# A nanobody against a Fluviispira AraC family transcriptional regulator

Target sequence: MNVIEMKTPKFLVGIETRTQNSLEIKGEGKIPALWNQFFNFFKIDKKISSDIYAIYSNYESDENGQYDYFIGYEIANPDKYLNGDSYVVKQIEVGTYSVISPINKISENVAYSTWQKIWRMNAKQLGGERLFHTDFEVYTNDKKNGQQSLVNIYLSLKK

Starting nanobody, numbered sequentially rather than by an antibody scheme: QVQLVQSGGGLVQAGGSLRLSCAASVRISPSFILGWYRQAPGKQRELVADILGNGTTNYADSGKGRFTISRDNAKNTVYLQMNRLKPEDTAVYYCHAGGYGLSPLDAWGQGTQVTVSS

Predicted complex (target, then binder):
């Protein structure tokens, strides 16, 4: 666990759906279909990196309520996409975030198992109280020095 | 329920090549993270390679430059091409299908033995 300060906002473009954990966990959710749509049809010209961001936002309440789930890429200039009709522009706000990385390389559904771990962690273990504003996963495919973390999870914290 | 059926493997001399195959009983969606893992006797299971829905690949250092993961969408099959095999590559190899985000998808193949002789 590591706590960071996000001092500048991130702007992203992608696609989005609204869902809730009770549906996703039992395999009746919308996230798999959104990933299919993303990989099959989503294309943009310029992105800051090949990292894929999955963003949880607009929480109804906490992890037990509804939220928006977004998949996309970080971009430098969101104004190009603000009037588009096919894509969604998202912002990751400045603030304090807890960074949760999988240590164990034997869990193959690493994001799901990492979320299960997060749900069992208290505020001291997380480095603060969760805000439930903007949480996100970063999927990277450029592992260096033998590290095998496919995904890092960022949790917004109360100040 | 996703079932994964493996084929390939066997005995090969050091320096040789093998191609492992893993076929799903149903459609493999781009929303699957597909991977190959291995476990030598007395060792922990370790990642060998994985592949995202967009074809982006990731390799453990142990096989980097020698192993290639690939996917054939028409056949719902994932492959591991292993070249320049070494005795230390001897292990049971497992394919795996996992999901993104909160997907509980966690399917494993039955395993196949790869044995590399000196």

All structures and binding outcomes here are computed predictions, not laboratory measurements.

## CDR1 and CDR3 against the target's helices

Round 1 changes the binder's Ser29 to Asp in CDR1, where the serine only grazes target Asn36. The predicted effect is to improve binding, so this variant becomes the template, the best design so far on which further changes are made. Asp29 rests more fully against target Asn36, which may explain the gain, although binder Leu102 loses contact with target Asn21.

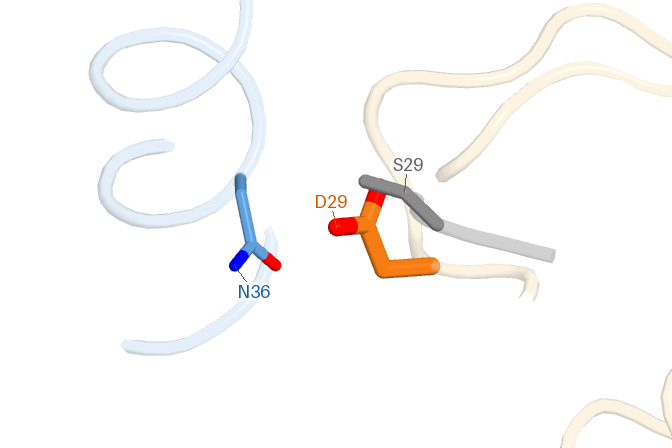
Ser29 to Asp beside target Asn36, with the old side chain gray, the new one orange and the target blue. Here and below, any dashes link polar atoms that lie close in one sampled model; the text follows the consensus of the predictions, so the two can differ.

Round 2 makes two CDR3 changes, Gly101 to Tyr and Pro104 to Ile. The glycine's backbone hydrogen-bonds to target Tyr139 and the backbone of target Tyr112, while the proline lies against target Ile25 and Tyr112. Calculations indicate that the pair disfavors complex formation, and the template stands. Tyr101 loses both bonds and reaches target Asn21, Ile31, Tyr56, Trp115 and Trp119, while Ile104 meets target Gly27. The tyrosine may compete for the pocket used by binder Leu102, which loses target Tyr56, but either change could be responsible.

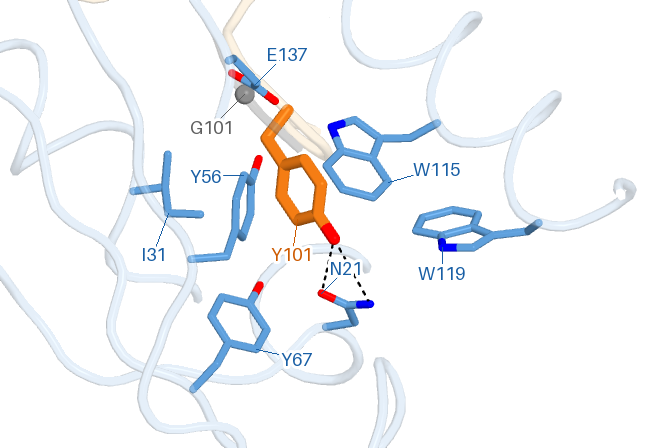
Gly101 to Tyr among target Asn21, Ile31, Tyr56, Trp115 and Trp119.

Round 3 changes Ser31 to Tyr in CDR1 and Tyr100 to Phe in CDR3. Ser31 touches target Pro32, and Tyr100 sits against target Trp35, Phe39 and Tyr139. The predicted verdict is an equivalent binder, so neither is kept. Tyr31 adds contact with target Trp35 and a backbone hydrogen bond to target Asn36. Phe100 keeps the same aromatic partners, suggesting that the ring matters more than its hydroxyl.

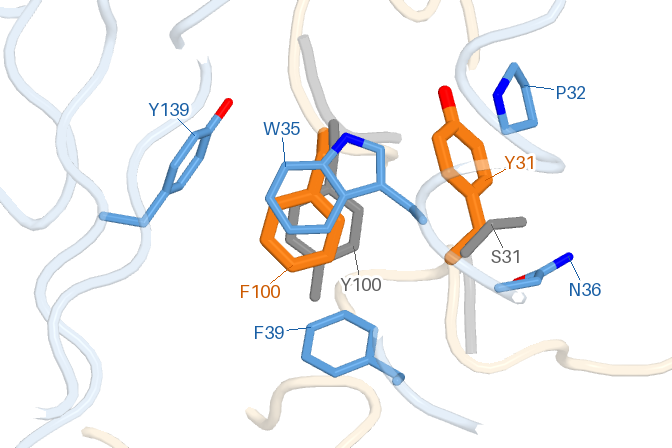
Ser31 to Tyr and Tyr100 to Phe, with target Pro32, Trp35, Asn36, Phe39 and Tyr139.

## The CDR2 flank

Round 4 changes Asn54 to Asp, at a CDR2 position touching target Phe39. This does essentially nothing to predicted binding, and the template stays. Asp54 keeps that contact and hydrogen-bonds to target Asn141. The new bond may only repay the cost of drawing a charged group out of water.

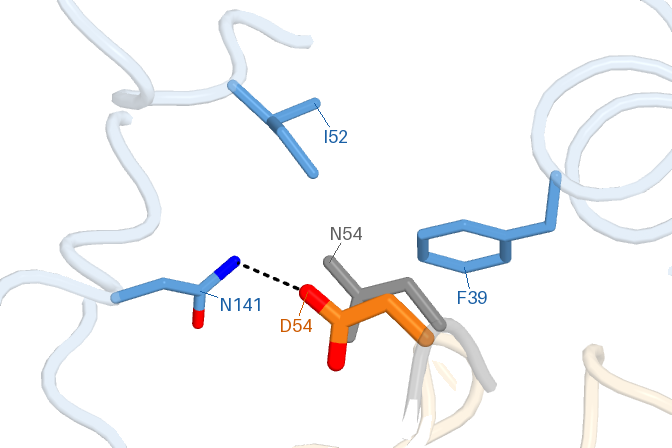
Asn54 to Asp near target Phe39, Ile52 and Asn141.

Round 5 changes Leu52 to Thr, where the leucine just brushes target Asn141. Calculations indicate that this is neutral toward complex formation, so leucine remains. Thr52 has no consistent target contact, while binder Asn58 picks up target Lys143. Position 52 seems to contribute little.

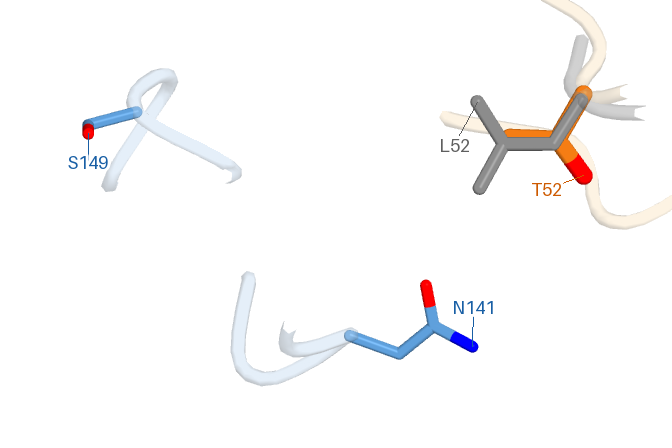
Leu52 to Thr near target Asn141 and Ser149.

## CDR3 at the aromatic pocket, with CDR1 alongside

Round 6 changes Leu102 to Ala and Ser103 to Thr. The leucine nestles among target Tyr56, Trp115 and Trp119, and the serine's backbone hydrogen-bonds to target Asn109. The computed verdict is an equivalent binder, leaving the template unchanged. Ala102 keeps the pocket contacts and adds a backbone hydrogen bond to target Tyr56, while Thr103 shifts to target Ile31. Binder Gly101 loses its bond to target Tyr112, so gains and losses may cancel.

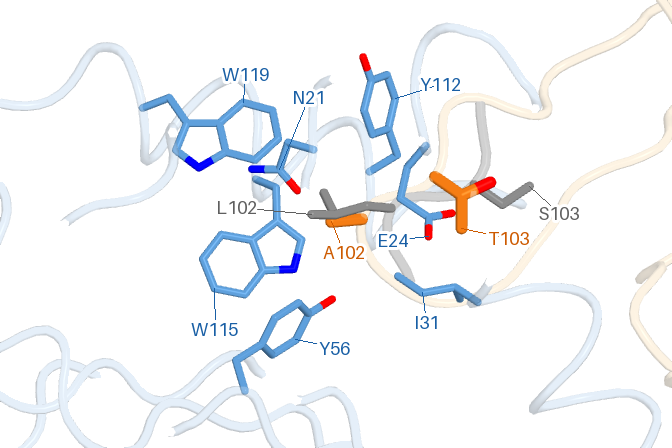
Leu102 to Ala and Ser103 to Thr, with target Ile31, Tyr56, Tyr112, Trp115 and Trp119.

Round 7 changes Pro30 to Gly in CDR1 and Leu102 to Val. The proline touches target Asn36 and Phe39, and the leucine occupies the aromatic pocket. Together they improve predicted binding, and both enter the template. Gly30 makes a backbone hydrogen bond to target Asn36. Val102 makes one to target Tyr56, keeps the pocket contacts and adds target Glu24. Smaller residues may let both loops settle closer, though neither change can be credited alone.

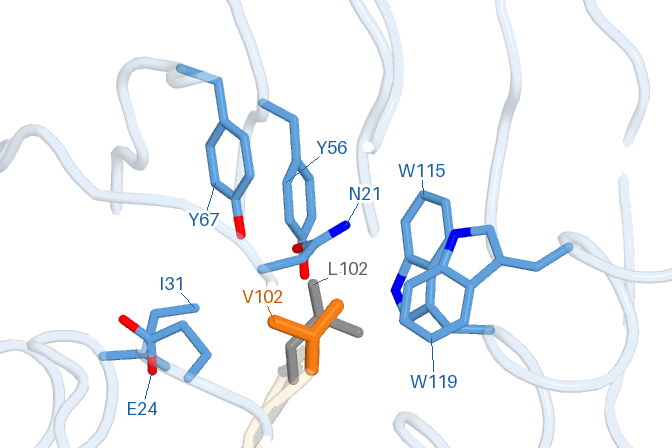
Leu102 to Val among target Glu24, Tyr56, Trp115 and Trp119.

Round 8 changes Pro104 to Trp, where the proline leans on target Ile25 and Tyr112. Calculations show no real shift in complex formation, and proline stays. Trp104 keeps both partners and forms a backbone-to-backbone hydrogen bond with target Glu24, while binder Arg45 gains a salt bridge to target Glu108. The contacts do not explain why these additions bring no benefit.

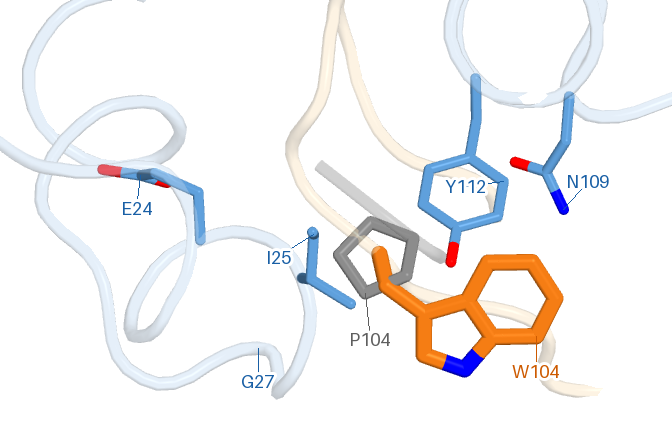
Pro104 to Trp beside target Glu24, Ile25 and Tyr112.

Round 9 changes Gly101 to Pro, at the position whose backbone bonds to target Tyr112 and Tyr139. The predicted verdict is a severely impaired binder, which is discarded. The variant cannot be placed reliably on the target, so its contacts are unknown. Proline lacks an amide hydrogen and restricts backbone angles, and its ring probably fits poorly here.

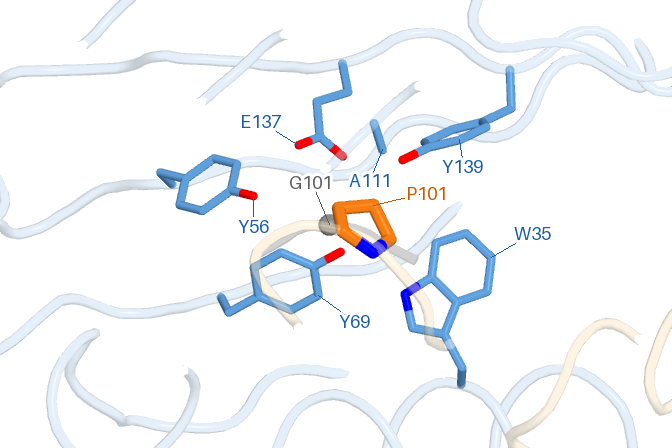
Gly101 to Pro, with target Trp35, Tyr56, Ala111 and Tyr139.

Round 10 changes Gly30 to Gln and Tyr100 to Asp. The glycine's backbone bonds to target Asn36, and the tyrosine lies against target Trp35, Phe39 and Tyr139. The pair sharply reduces predicted binding, and the template holds. No dependable bound arrangement emerges. Putting a short, charged side chain among aromatic rings is a plausible cause, but Gln30 may contribute.

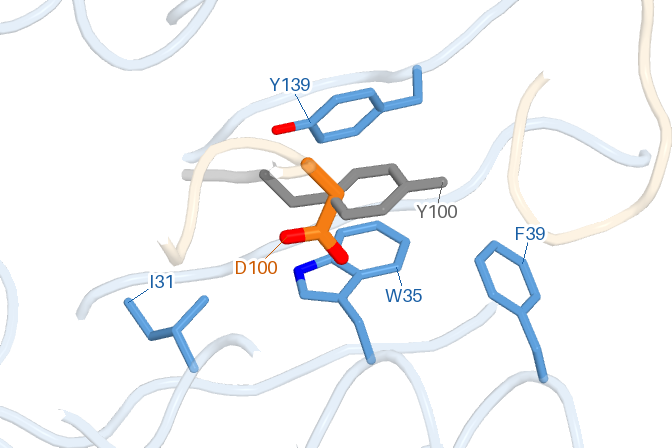
Tyr100 to Asp, overlaid on the template's pose, with target Ile31, Trp35, Phe39 and Tyr139.

## Contacts across the three loops

Round 11 changes Asn58 to Ile in CDR2 and Gly99 to Leu in CDR3. The asparagine touches target Gln148, while the glycine skims target Asn109. Calculations indicate that the pair favors complex formation, and both join the template. Ile58 lies against target Asn141 and Lys143, whereas Leu99 only grazes target Pro32 and Asn109. Isoleucine may suit the nonpolar stretch of the lysine side chain, but its contribution is not tested separately.

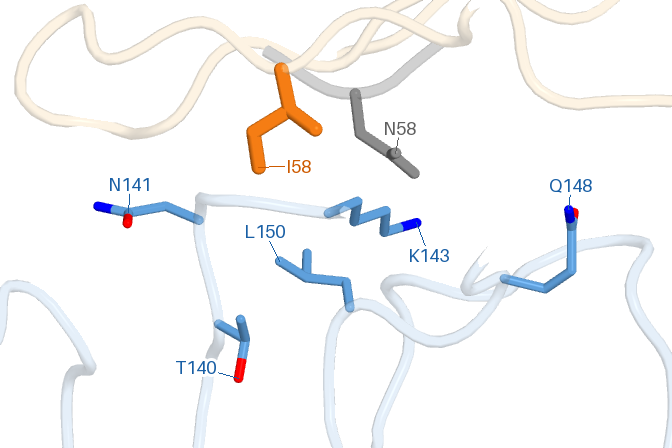
Asn58 to Ile near target Asn141, Lys143 and Gln148.

Round 12 changes Asp29 to Ser in CDR1 and Asp50 to Ser in CDR2. Asp29 rests on target Asn36, and Asp50 touches and hydrogen-bonds to target Asn109. The computed verdict is a much poorer binder, so both aspartates stay. Ser29 hydrogen-bonds to target Asn36, but Ser50 finds no lasting partner, and binder Val102 loses its bond to target Tyr56. Undoing round 1 and removing the link to target Asn109 may both carry a cost.

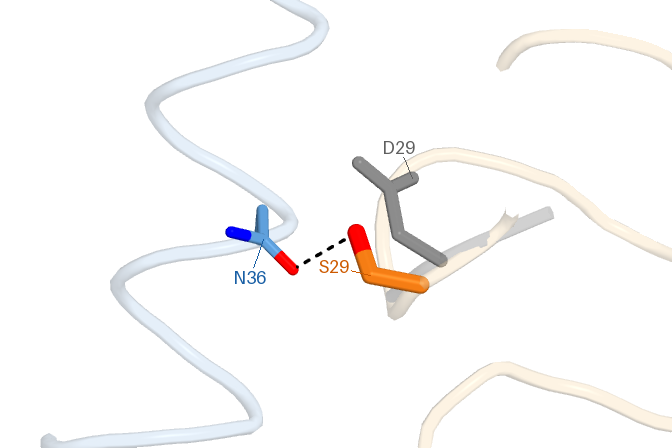
Asp29 to Ser beside target Asn36.

Round 13 changes Asp29 to Ala in CDR1 and Gly53 to Asn in CDR2. The aspartate contacts target Asn36, and the glycine lightly meets target Phe39. Predicted binding falls steeply, and neither is kept. The complex is too uncertain for its contacts to be read. Alanine may give up useful contact, or asparagine may strain a turn that suits glycine.

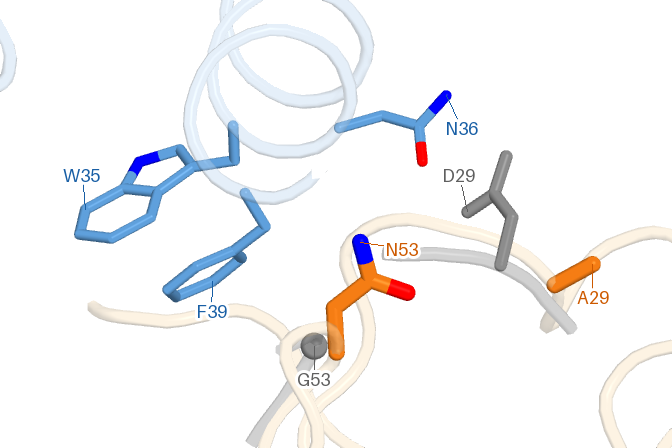
Asp29 to Ala and Gly53 to Asn, overlaid on the template's pose, with target Trp35, Asn36 and Phe39.

Round 14 changes Gly101 to Met in CDR3, where the glycine still bonds to target Tyr112 and Tyr139. Calculations indicate that this strongly disfavors complex formation, so glycine remains. No reliable placement is found. Unlike proline, methionine keeps its amide hydrogen, so the likelier common explanation is that this position lacks room or needs glycine's backbone angles. That also fits the tyrosine variant in round 2.

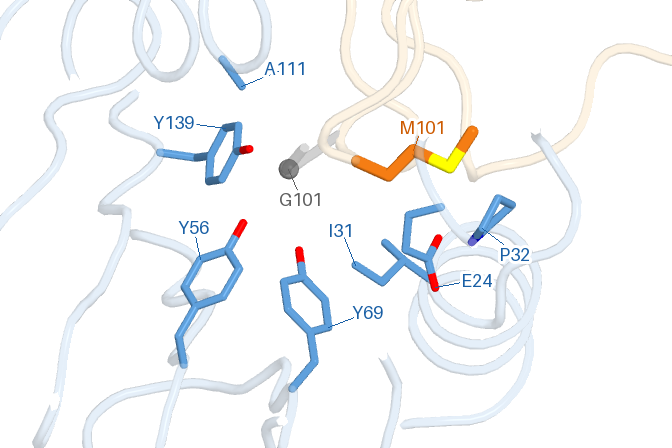
Gly101 to Met, with target Ile31, Tyr56, Tyr69, Ala111 and Tyr139.

Round 15 changes Asn54 to Val in CDR2 and Leu105 to Gly in CDR3. The asparagine touches target Phe39, and the leucine scarcely reaches target Val110. The predicted verdict is an impaired binder, and the template stands. Val54 keeps target Phe39, the backbones of binder Gly105 and Ser103 bond to target Asn109, and Ser103 also bonds to target Glu24. These contacts do not account for the decline, though glycine may make the loop costlier to order.

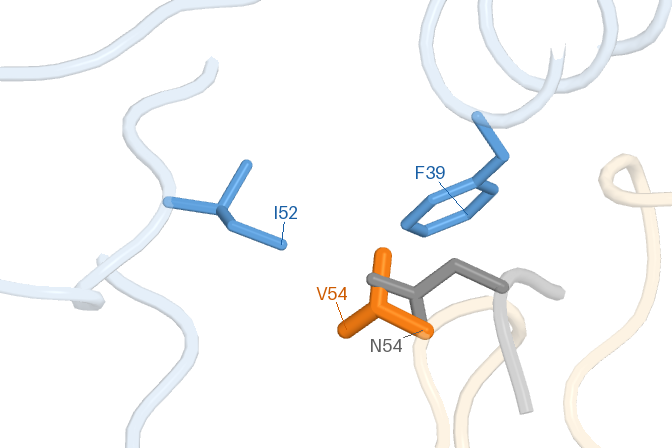
Asn54 to Val beside target Phe39 and Ile52.

Round 16 changes Gly30 to Ser and Tyr100 to Asp. The glycine bonds to target Asn36, and the tyrosine meets target Trp35, Phe39 and Tyr139. The pair greatly reduces predicted binding and is dropped, with no trustworthy complex to inspect. Asp100 is shared with round 10 and is the natural suspect, but both variants also remove Gly30.

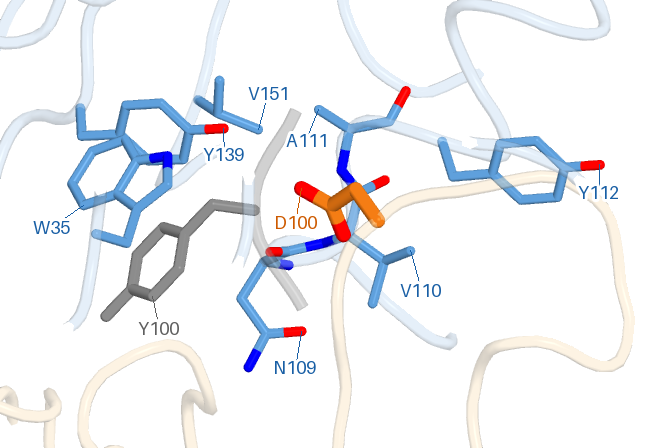
Tyr100 to Asp, overlaid on the template's pose, with target Trp35, Asn109, Tyr112 and Tyr139.

## The whole interface

The best design is the template from round 11, carrying Ser29 to Asp, Pro30 to Gly, Asn58 to Ile, Gly99 to Leu and Leu102 to Val. It is predicted to bind far better than the starting nanobody, with a confidently modelled interface.

Final sequence: QVQLVQSGGGLVQAGGSLRLSCAASVRIDGSFILGWYRQAPGKQRELVADILGNGTTIYADSGKGRFTISRDNAKNTVYLQMNRLKPEDTAVYYCHAGLYGVSPLDAWGQGTQVTVSS

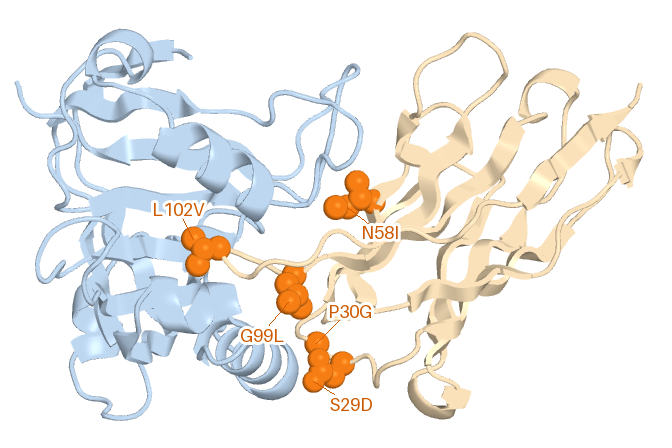
The final complex, with the target pale blue, the binder pale orange and side chains that differ from the start as orange spheres.

The predictions favor a CDR3 fitted closely to the target's aromatic residues. That means a ring at binder position 100 against target Trp35, Phe39 and Tyr139, glycine at 101, and a compact nonpolar residue at 102 against target Tyr56, Trp115 and Trp119. Around this core, they favor binder Asp29 and Gly30 at target Asn36, binder Asp50 at target Asn109, and binder Ile58 by target Asn141 and Lys143. Of these preferences, only Asp29 and Gly101 rest on single changes.

The predictions argue against proline or bulky residues at binder position 101 and, less directly, against aspartate at 100 or the loss of Asp50. Extra hydrogen bonds alone are a poor guide, since several variants gain them without any predicted improvement in binding.